# Reading the interface between a minibinder and a Rhodococcus oxidoreductase

The binder covers a mostly helical surface of an SDR family oxidoreductase from Rhodococcus, where exposed leucines and an isoleucine are bordered by lysines, arginines and a short loop. All structures and binding effects described here come from computational prediction, not from experiment.

Target sequence: MNPVHDSTIFVVGGDHGLGLLIAHRLVKLGAQRIGLIGCDVKQGEIAARGLFESASGIWALSGAGNLSSNDDAGRVVAELAASLGDADILINCLPGDNAVTDVVLKSMRALGHGTVVHVGGTCESDSGGVRVRWVAVDEDLVVANEVLARLEHN

Starting minibinder, 70 residues: MTEDELIKLVKELAKKHAEEYRKTGEKEKIINIKIDEKNILEVVFDAFRDPDGDIVVMAEAPGLSLVYIQ

This is the structural model for those sequences.
């Protein structure tokens, strides 16, 4: 069994573009619990339905809100976690400031485990049993494989 | 047209583009879909192969993103 299969995965920006491609790649690699986080309720529902239809046994849900608001980010994360479990893996595909990463990091640090991957970032760090990784944006499918490699080479 | 009709149409177009990509190698296609009397949705379809060799088509428009895998 691989860590992607047993993990709850949240993808910020997973309702479109690179984030959605990464989510689909993770499903092909055995992911069973994926939460998509974005700003548009309908776009997220369409994306989650597509993932759910792409493989059997997938728990794919979406949440939407103002991702710059700590209150909204907290609410979205809590809603997804209630159905899917606390995030073991966070993939952040949105550039710029968003509160979701901060909310999820706080949870992971309190639990003493988790992995965060920032797509397109510049620095890597570890603290409190939580790994934060950055993946250069090169090609969409290469990024998904790099995310998986980082999760396996803990 | 309804949202479900639009989603179904975009999925059908993505499937067609996957077949065109297989036959000709055409990667990008842009299709304008008339939503109602005054609104046209421009949908961009991008095709490529994933590492497993499957054909992937991403369909993108404002407020709508779909992935078709063949």
């Amino acid at each position: 069994m691989n860590p992607v299969h047993d993990s709850t995965i949240f993808v910020v920006g997973g309702d479109h573009g690179l984030g959605l491609l990464i989510a689909h790649r993770l499903v092909k690699l055995g992911a069973q619990r994926i939460g998509l986080i974005g700003c548009d309720v309908k776009q997220g529902e369409i994306a989650a339905r597509g993932l759910f239809e792409s493989a059997s046994g997938i728990w794919a849900l979406s949440g939407a809100g103002n991702l710059s608001s700590n209150d909204d980010a907290g609410r979205v994360v809590a809603e997804l976690a209630a159905s899917l479990g606390d995030a073991d893996i966070l993939i952040n595909c949105l550039p710029g400031d968003n509160a979701v990463t901060d909310v999820v990091l706080k949870s992971m640090r309190a639990l003493g485990h988790g992995t965060v991957v920032h797509v397109g970032g510049t620095c890597e760090s570890d603290s409190g049993g939580v790994r934060v990784r950055w993946v250069a944006v090169d090609e969409d499918l290469v990024v998904a494989n790099e995310v998986l490699a980082r999760l396996e080479h803990n | 047209m309804t949202e479900d009709e639009l989603i179904k149409l975009v999925k059908e177009l993505a499937k067609k583009h996957a077949e065109e990509y297989r036959k000709t190698g055409e990667k990008e296609k842009i299709i304008n879909i008339k939503i109602d009397e005054k609104n046209i949705l421009e949908v961009v379809f991008d095709a490529f192969r994933d590492p497993d060799g499957d054909i992937v088509v991403m369909a993108e428009a404002p407020g709508l993103s779909l992935v078709y895998i063949q």

The binder's first helix lies along target Lys42, Ile46, Arg49 and Glu53. Its sheet covers target Gly17, Leu20, Leu21 and Leu141, while three aspartates around one turn face target Arg25 and Lys28.

Each variant is built on and compared with the parent, meaning the best design so far. Residues belong to the binder unless marked as the target's.

## The third strand

E12K+M58I is predicted to impair binding severely. Glu12, in the first helix, has no lasting target contact, whereas Met58 in strand 3 rests against target Gly17 and Leu21. The variant cannot be placed reliably on the target. Branched isoleucine may fit poorly where flexible methionine lies, but the charge reversal could also contribute.

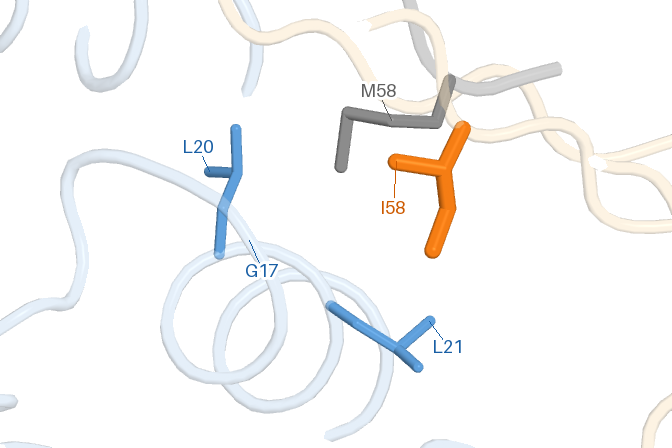
M58I, with the old side chain in gray, the new one in orange, and target Gly17, Leu20 and Leu21 in blue. Dashes in these pictures mark polar contacts in a single prediction; some don't hold up in repeat predictions, and the text doesn't count them.

D54Y+E60H is a much poorer predicted binder. In the parent, Asp54 forms a salt bridge with target Lys28, and Glu60 hydrogen-bonds to the backbone of target Gly17. With both strand 3 carboxylates replaced, no dependable complex emerges, perhaps partly because tyrosine cannot balance the lysine's charge.

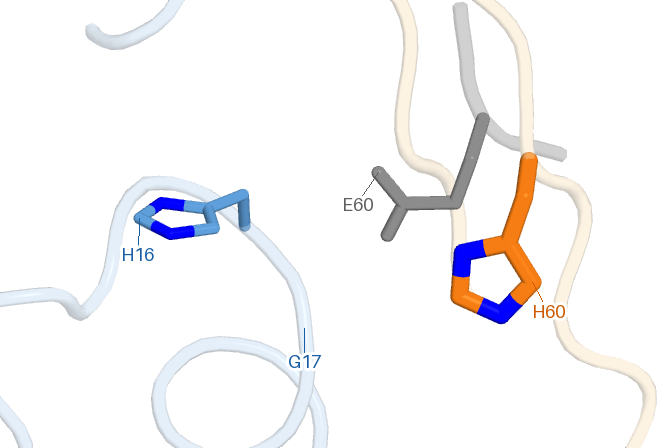
E60H beside target His16 and Gly17.

## The first helix and the sheet

With E3D+K38E, the design is predicted to bind more tightly. Asp3 keeps the helix's salt bridge to target Lys42 and, one carbon shorter, also nestles against that lysine. Loop position 38 has no steady partner with either charge, while Val67 gains contact with target Leu21. A snugger ion pair or a more negative binder could suit this basic surface. Both mutations are carried forward.

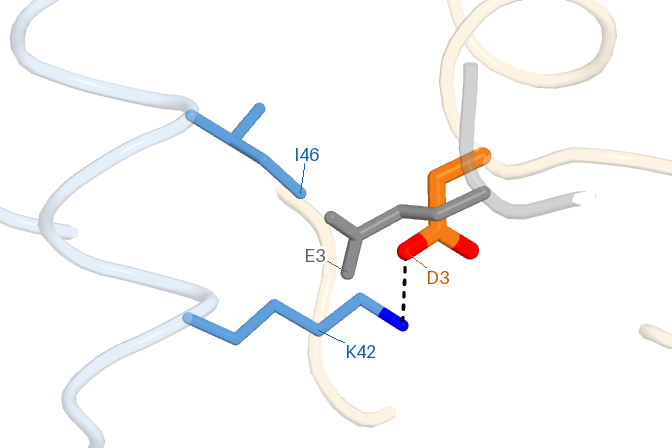
E3D with target Lys42 and Ile46.

D4Y+F48M is predicted to destabilize the complex greatly. The parent's Asp4 pairs with target Arg49, and Phe48 in strand 2 lies against target Leu21 and Leu141. The variant has no convincing bound arrangement. Losing the charge, the broad aromatic ring or both could be responsible.

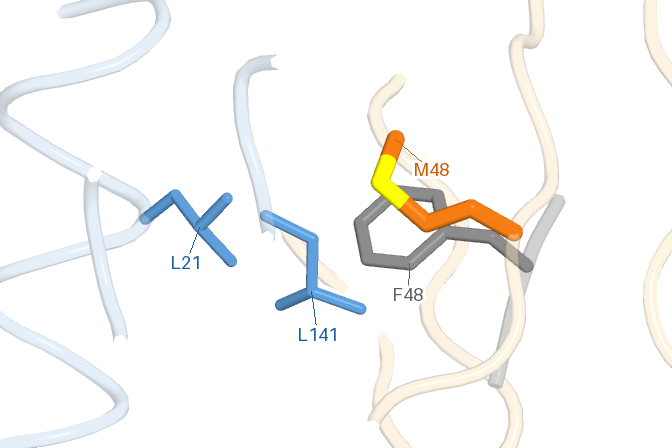
F48M next to target Leu21 and Leu141.

K11L is predicted to improve binding. The helix trades a salt bridge with target Glu53 for leucine packing against the same residue. Ile7 gains contact with target Arg49, and Leu64 with target Ile46. Meanwhile, Pro51 leaves target Arg25, and the backbones of Gly63 and Leu64 lose their hydrogen bonds to target Gln43. Exposed salt bridges often contribute little because water competes for the charges, so the added packing may outweigh these losses. K11L joins the parent.

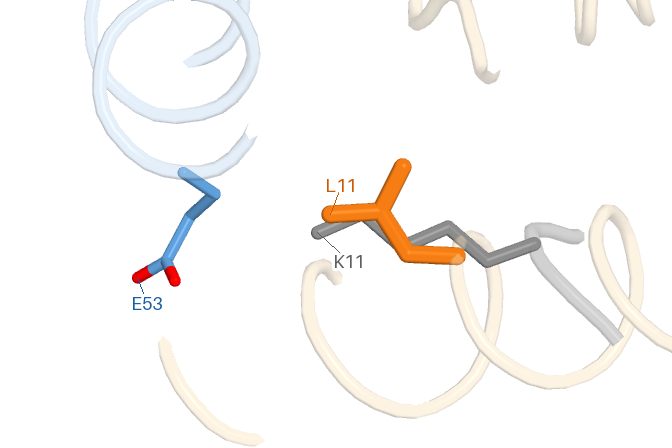
K11L facing target Glu53.

## Across the sheet

E60S+S65I is predicted to bind far more weakly. It replaces the glutamate that reaches the backbone of target Gly17 and the strand 4 serine that sits against target His16. The new contacts are uncertain, though isoleucine may be too bulky beside this target loop.

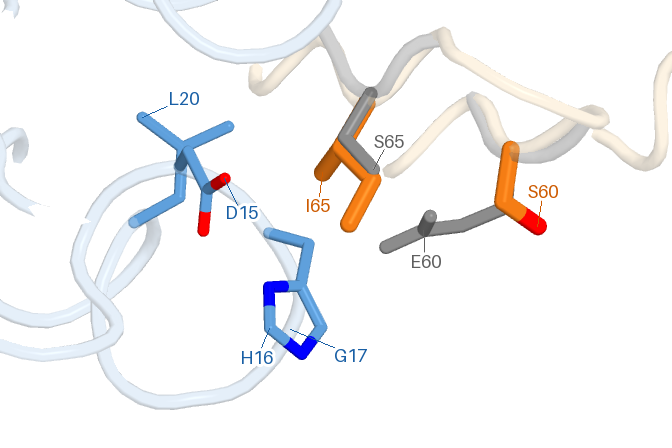
E60S+S65I laid onto the parent's pose, near target Asp15, His16, Gly17 and Leu20.

I40E makes a far poorer predicted binder. Neither residue at this strand 2 position steadily touches the target, yet Asp50 loses its salt bridge to target Lys28. The effect seems indirect: a charge replacing a hydrophobic side chain may disturb the binder's own packing.

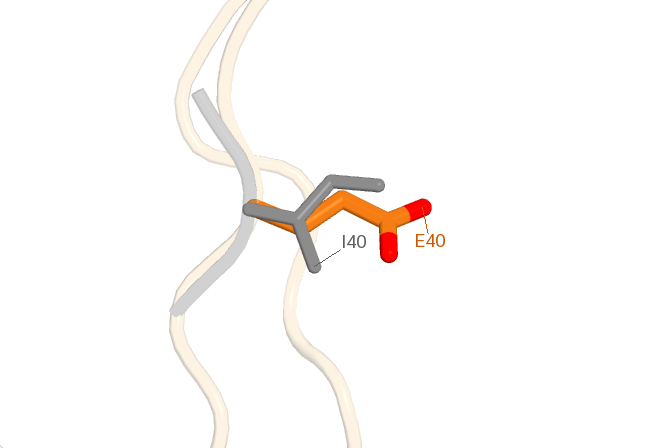
I40E, with the parent laid onto the new pose and no target residue close enough to draw.

I69E is predicted to impair binding sharply. Ile69, in strand 4, only grazes target His24, and the variant has no trustworthy placement. So marginal a contact does not explain the size of the loss.

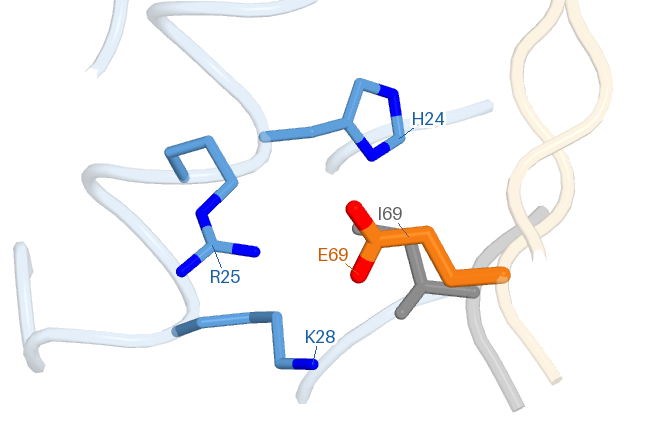
I69E near target His24, Arg25 and Lys28.

## Packing by helix and strands

For D3G+F48L+S65D, the prediction is a strongly destabilized complex. The parent uses these positions to pair with target Lys42, cover target Leu21 and Leu141, and touch target His16, respectively. How the variant would sit is unresolved. Glycine removes a charge and can loosen a helix, leucine covers less than phenylalanine, and aspartate is costly to bury, so any of them might matter.

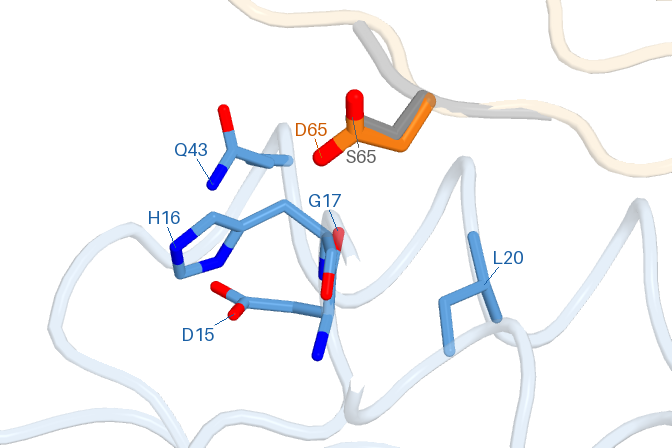
S65D laid onto the parent's pose, among target Asp15, His16, Gly17, Leu20 and Gln43.

I7W+K8D+L66W is predicted to bind much more weakly. Ile7 in the helix and Leu66 in strand 4 converge on target Ile46, with Ile7 also meeting target Arg49, while Lys8 has no consistent partner. No reliable complex results, possibly because two tryptophans overcrowd the space around one isoleucine.

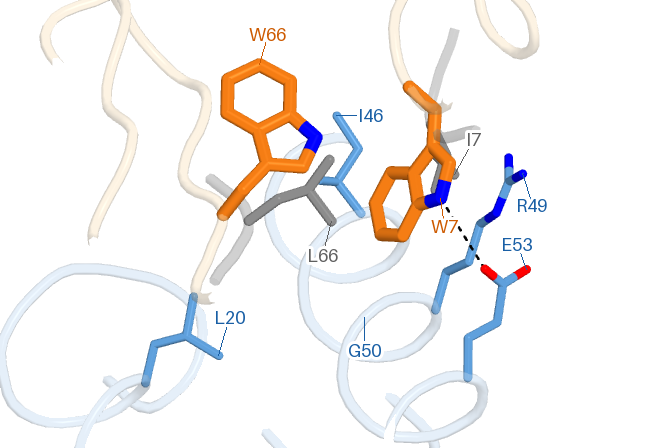
I7W and L66W with target Leu20, Ile46, Arg49, Gly50 and Glu53.

V56F+M58K+L64Y is predicted to impair binding heavily. Beforehand, Val56 brushes target Leu21, Met58 lies over target Gly17, and Leu64 meets target Ile46. Afterward, the binder's position is uncertain. Lysine would bring a charge to a largely nonpolar patch, and the two aromatic rings may add more bulk than fits.

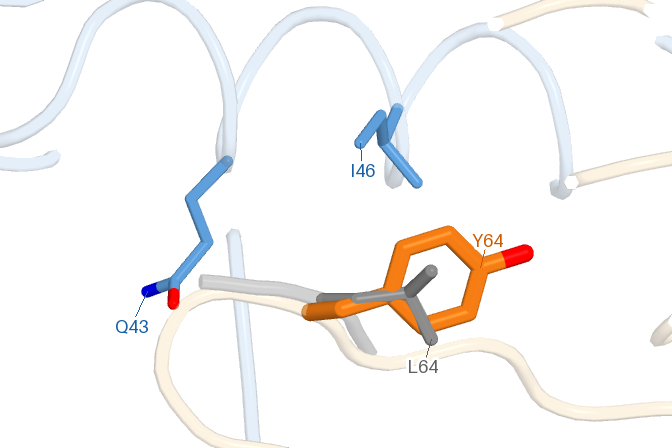
L64Y laid onto the parent's pose, beside target Gln43 and Ile46.

## The polar rim and neighboring strands

D46N+I69E+Q70E is a better predicted binder. Glu69 now rests against target His24, which isoleucine only skimmed, and Met58 gains contact with target Leu20. Position 46 in strand 2 and terminal position 70 make no steady target contact before or after. Because I69E alone fares so badly on the same parent, one or both companions evidently change its effect, though the contacts do not show how. All three mutations are kept.

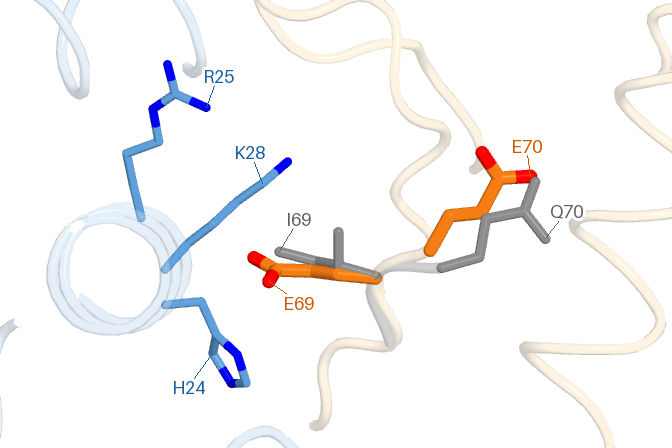
I69E and Q70E alongside target His24, Arg25 and Lys28.

E60N leaves predicted binding essentially unchanged. The shorter asparagine gives up the hydrogen bond to target Gly17 and finds no replacement, suggesting that this bond is dispensable here. That hints at a role for the partner mutations in the earlier position 60 variants, without clearing histidine or serine. The parent retains Glu60.

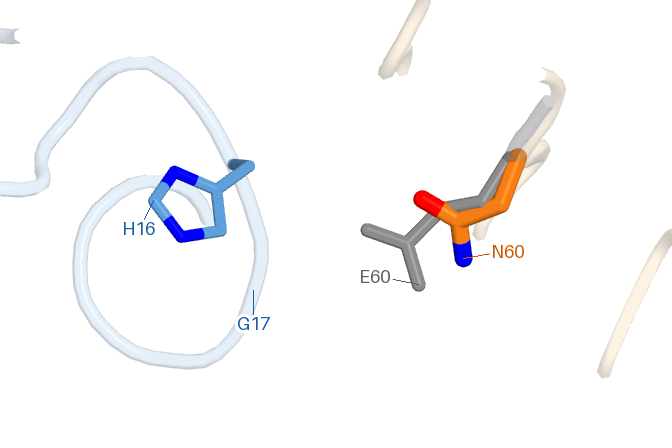
E60N by target His16 and Gly17.

D52R is predicted to destabilize the complex markedly. Asp52, in the turn, pairs with target Arg25, whereas arginine puts a positive charge near target Lys28. Asp50 loses its bridge to that lysine, and Met58 loses target Leu20. New contacts from Glu69 and the Glu70 backbone to target Lys28 do not compensate. Charge repulsion is the likely cause.

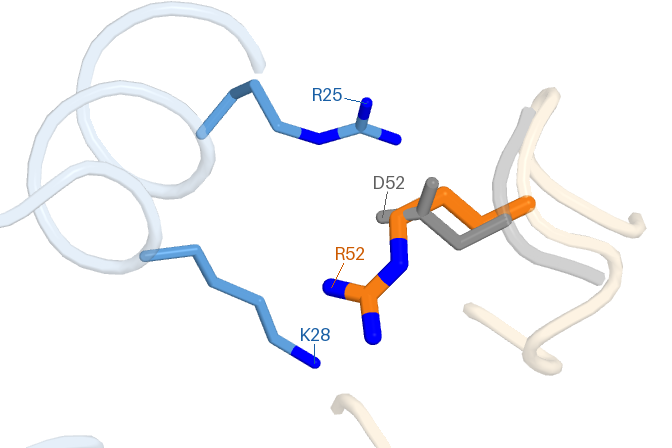
D52R opposite target Arg25 and Lys28.

With D4E, the design is predicted to bind about as tightly as the parent. Either acid bridges from the helix to target Arg49, so charge appears to matter more than length. Asp4 stays.

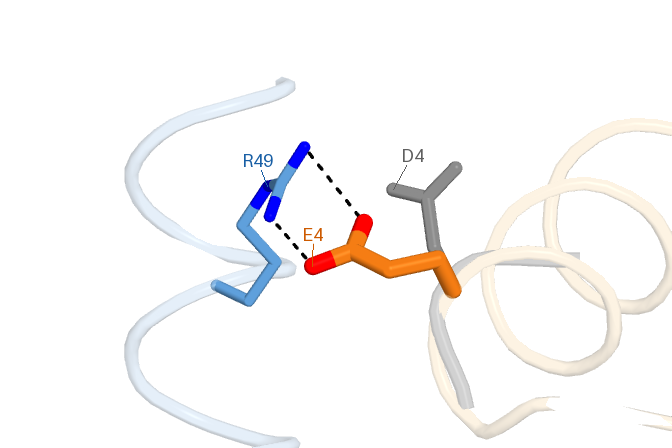
D4E with target Arg49.

D3S+F48V+R49M is a much poorer predicted binder. It removes the acid paired with target Lys42, the ring covering target Leu21 and Leu141, and a strand 2 arginine that only just reaches target Leu141. No credible bound structure remains. Every variant replacing Phe48 fares badly, which suggests that the ring matters, although none changes it alone.

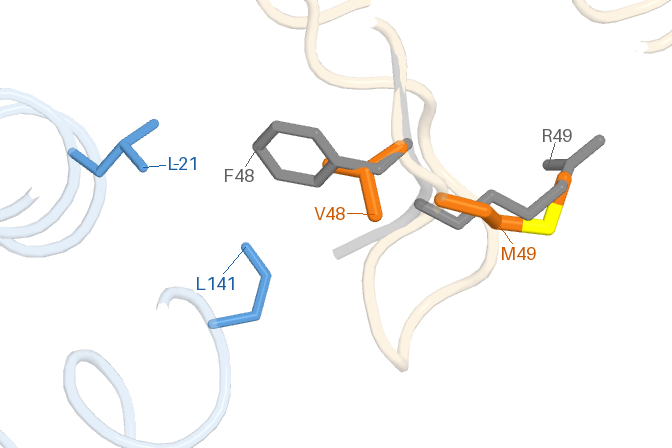
F48V and R49M laid onto the parent's pose, with target Leu21 and Leu141.

## The whole interface

The best design combines E3D+K11L+K38E+D46N+I69E+Q70E. It is a far better predicted binder than the starting design, and its interface is modelled with confidence.

Final sequence: MTDDELIKLVLELAKKHAEEYRKTGEKEKIINIKIDEENILEVVFNAFRDPDGDIVVMAEAPGLSLVYEE

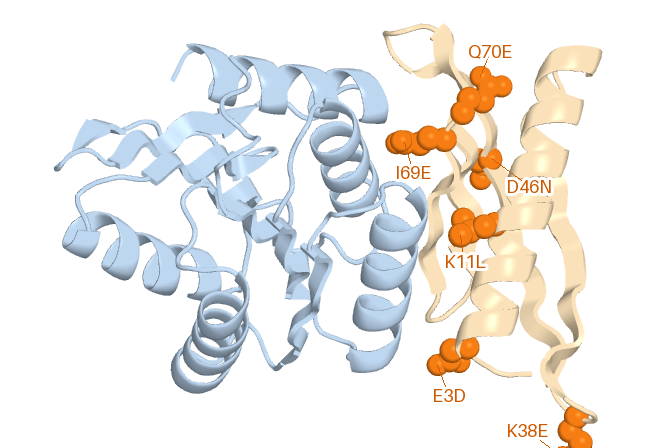
The final complex, with the target in pale blue, the binder in pale orange and side chains that differ from the start as orange spheres.

The predictions favor a nonpolar center with well-matched side chains: aromatic Phe48 over target Leu21 and Leu141, flexible Met58 and compact Val67 over target Leu20 and Leu21, and aliphatic Ile7, Leu64 and Leu66 around target Ile46. Most of these preferences are inferred from contacts and combined mutations. Leucine over lysine at position 11, against target Glu53, is supported by a single change.

Around that center, they favor acids facing the target's basic residues: Asp3 at target Lys42, either acid at position 4 for target Arg49, and Asp50, Asp52 and Asp54 at target Arg25 and Lys28. Position 60 tolerates asparagine, while Glu69 is favored only in the company of D46N+Q70E. The predictions argue against a positive charge at position 52, an acid in place of Ile40, and combinations that remove the Phe48 ring or push bulk or charge into the packed center and position 65.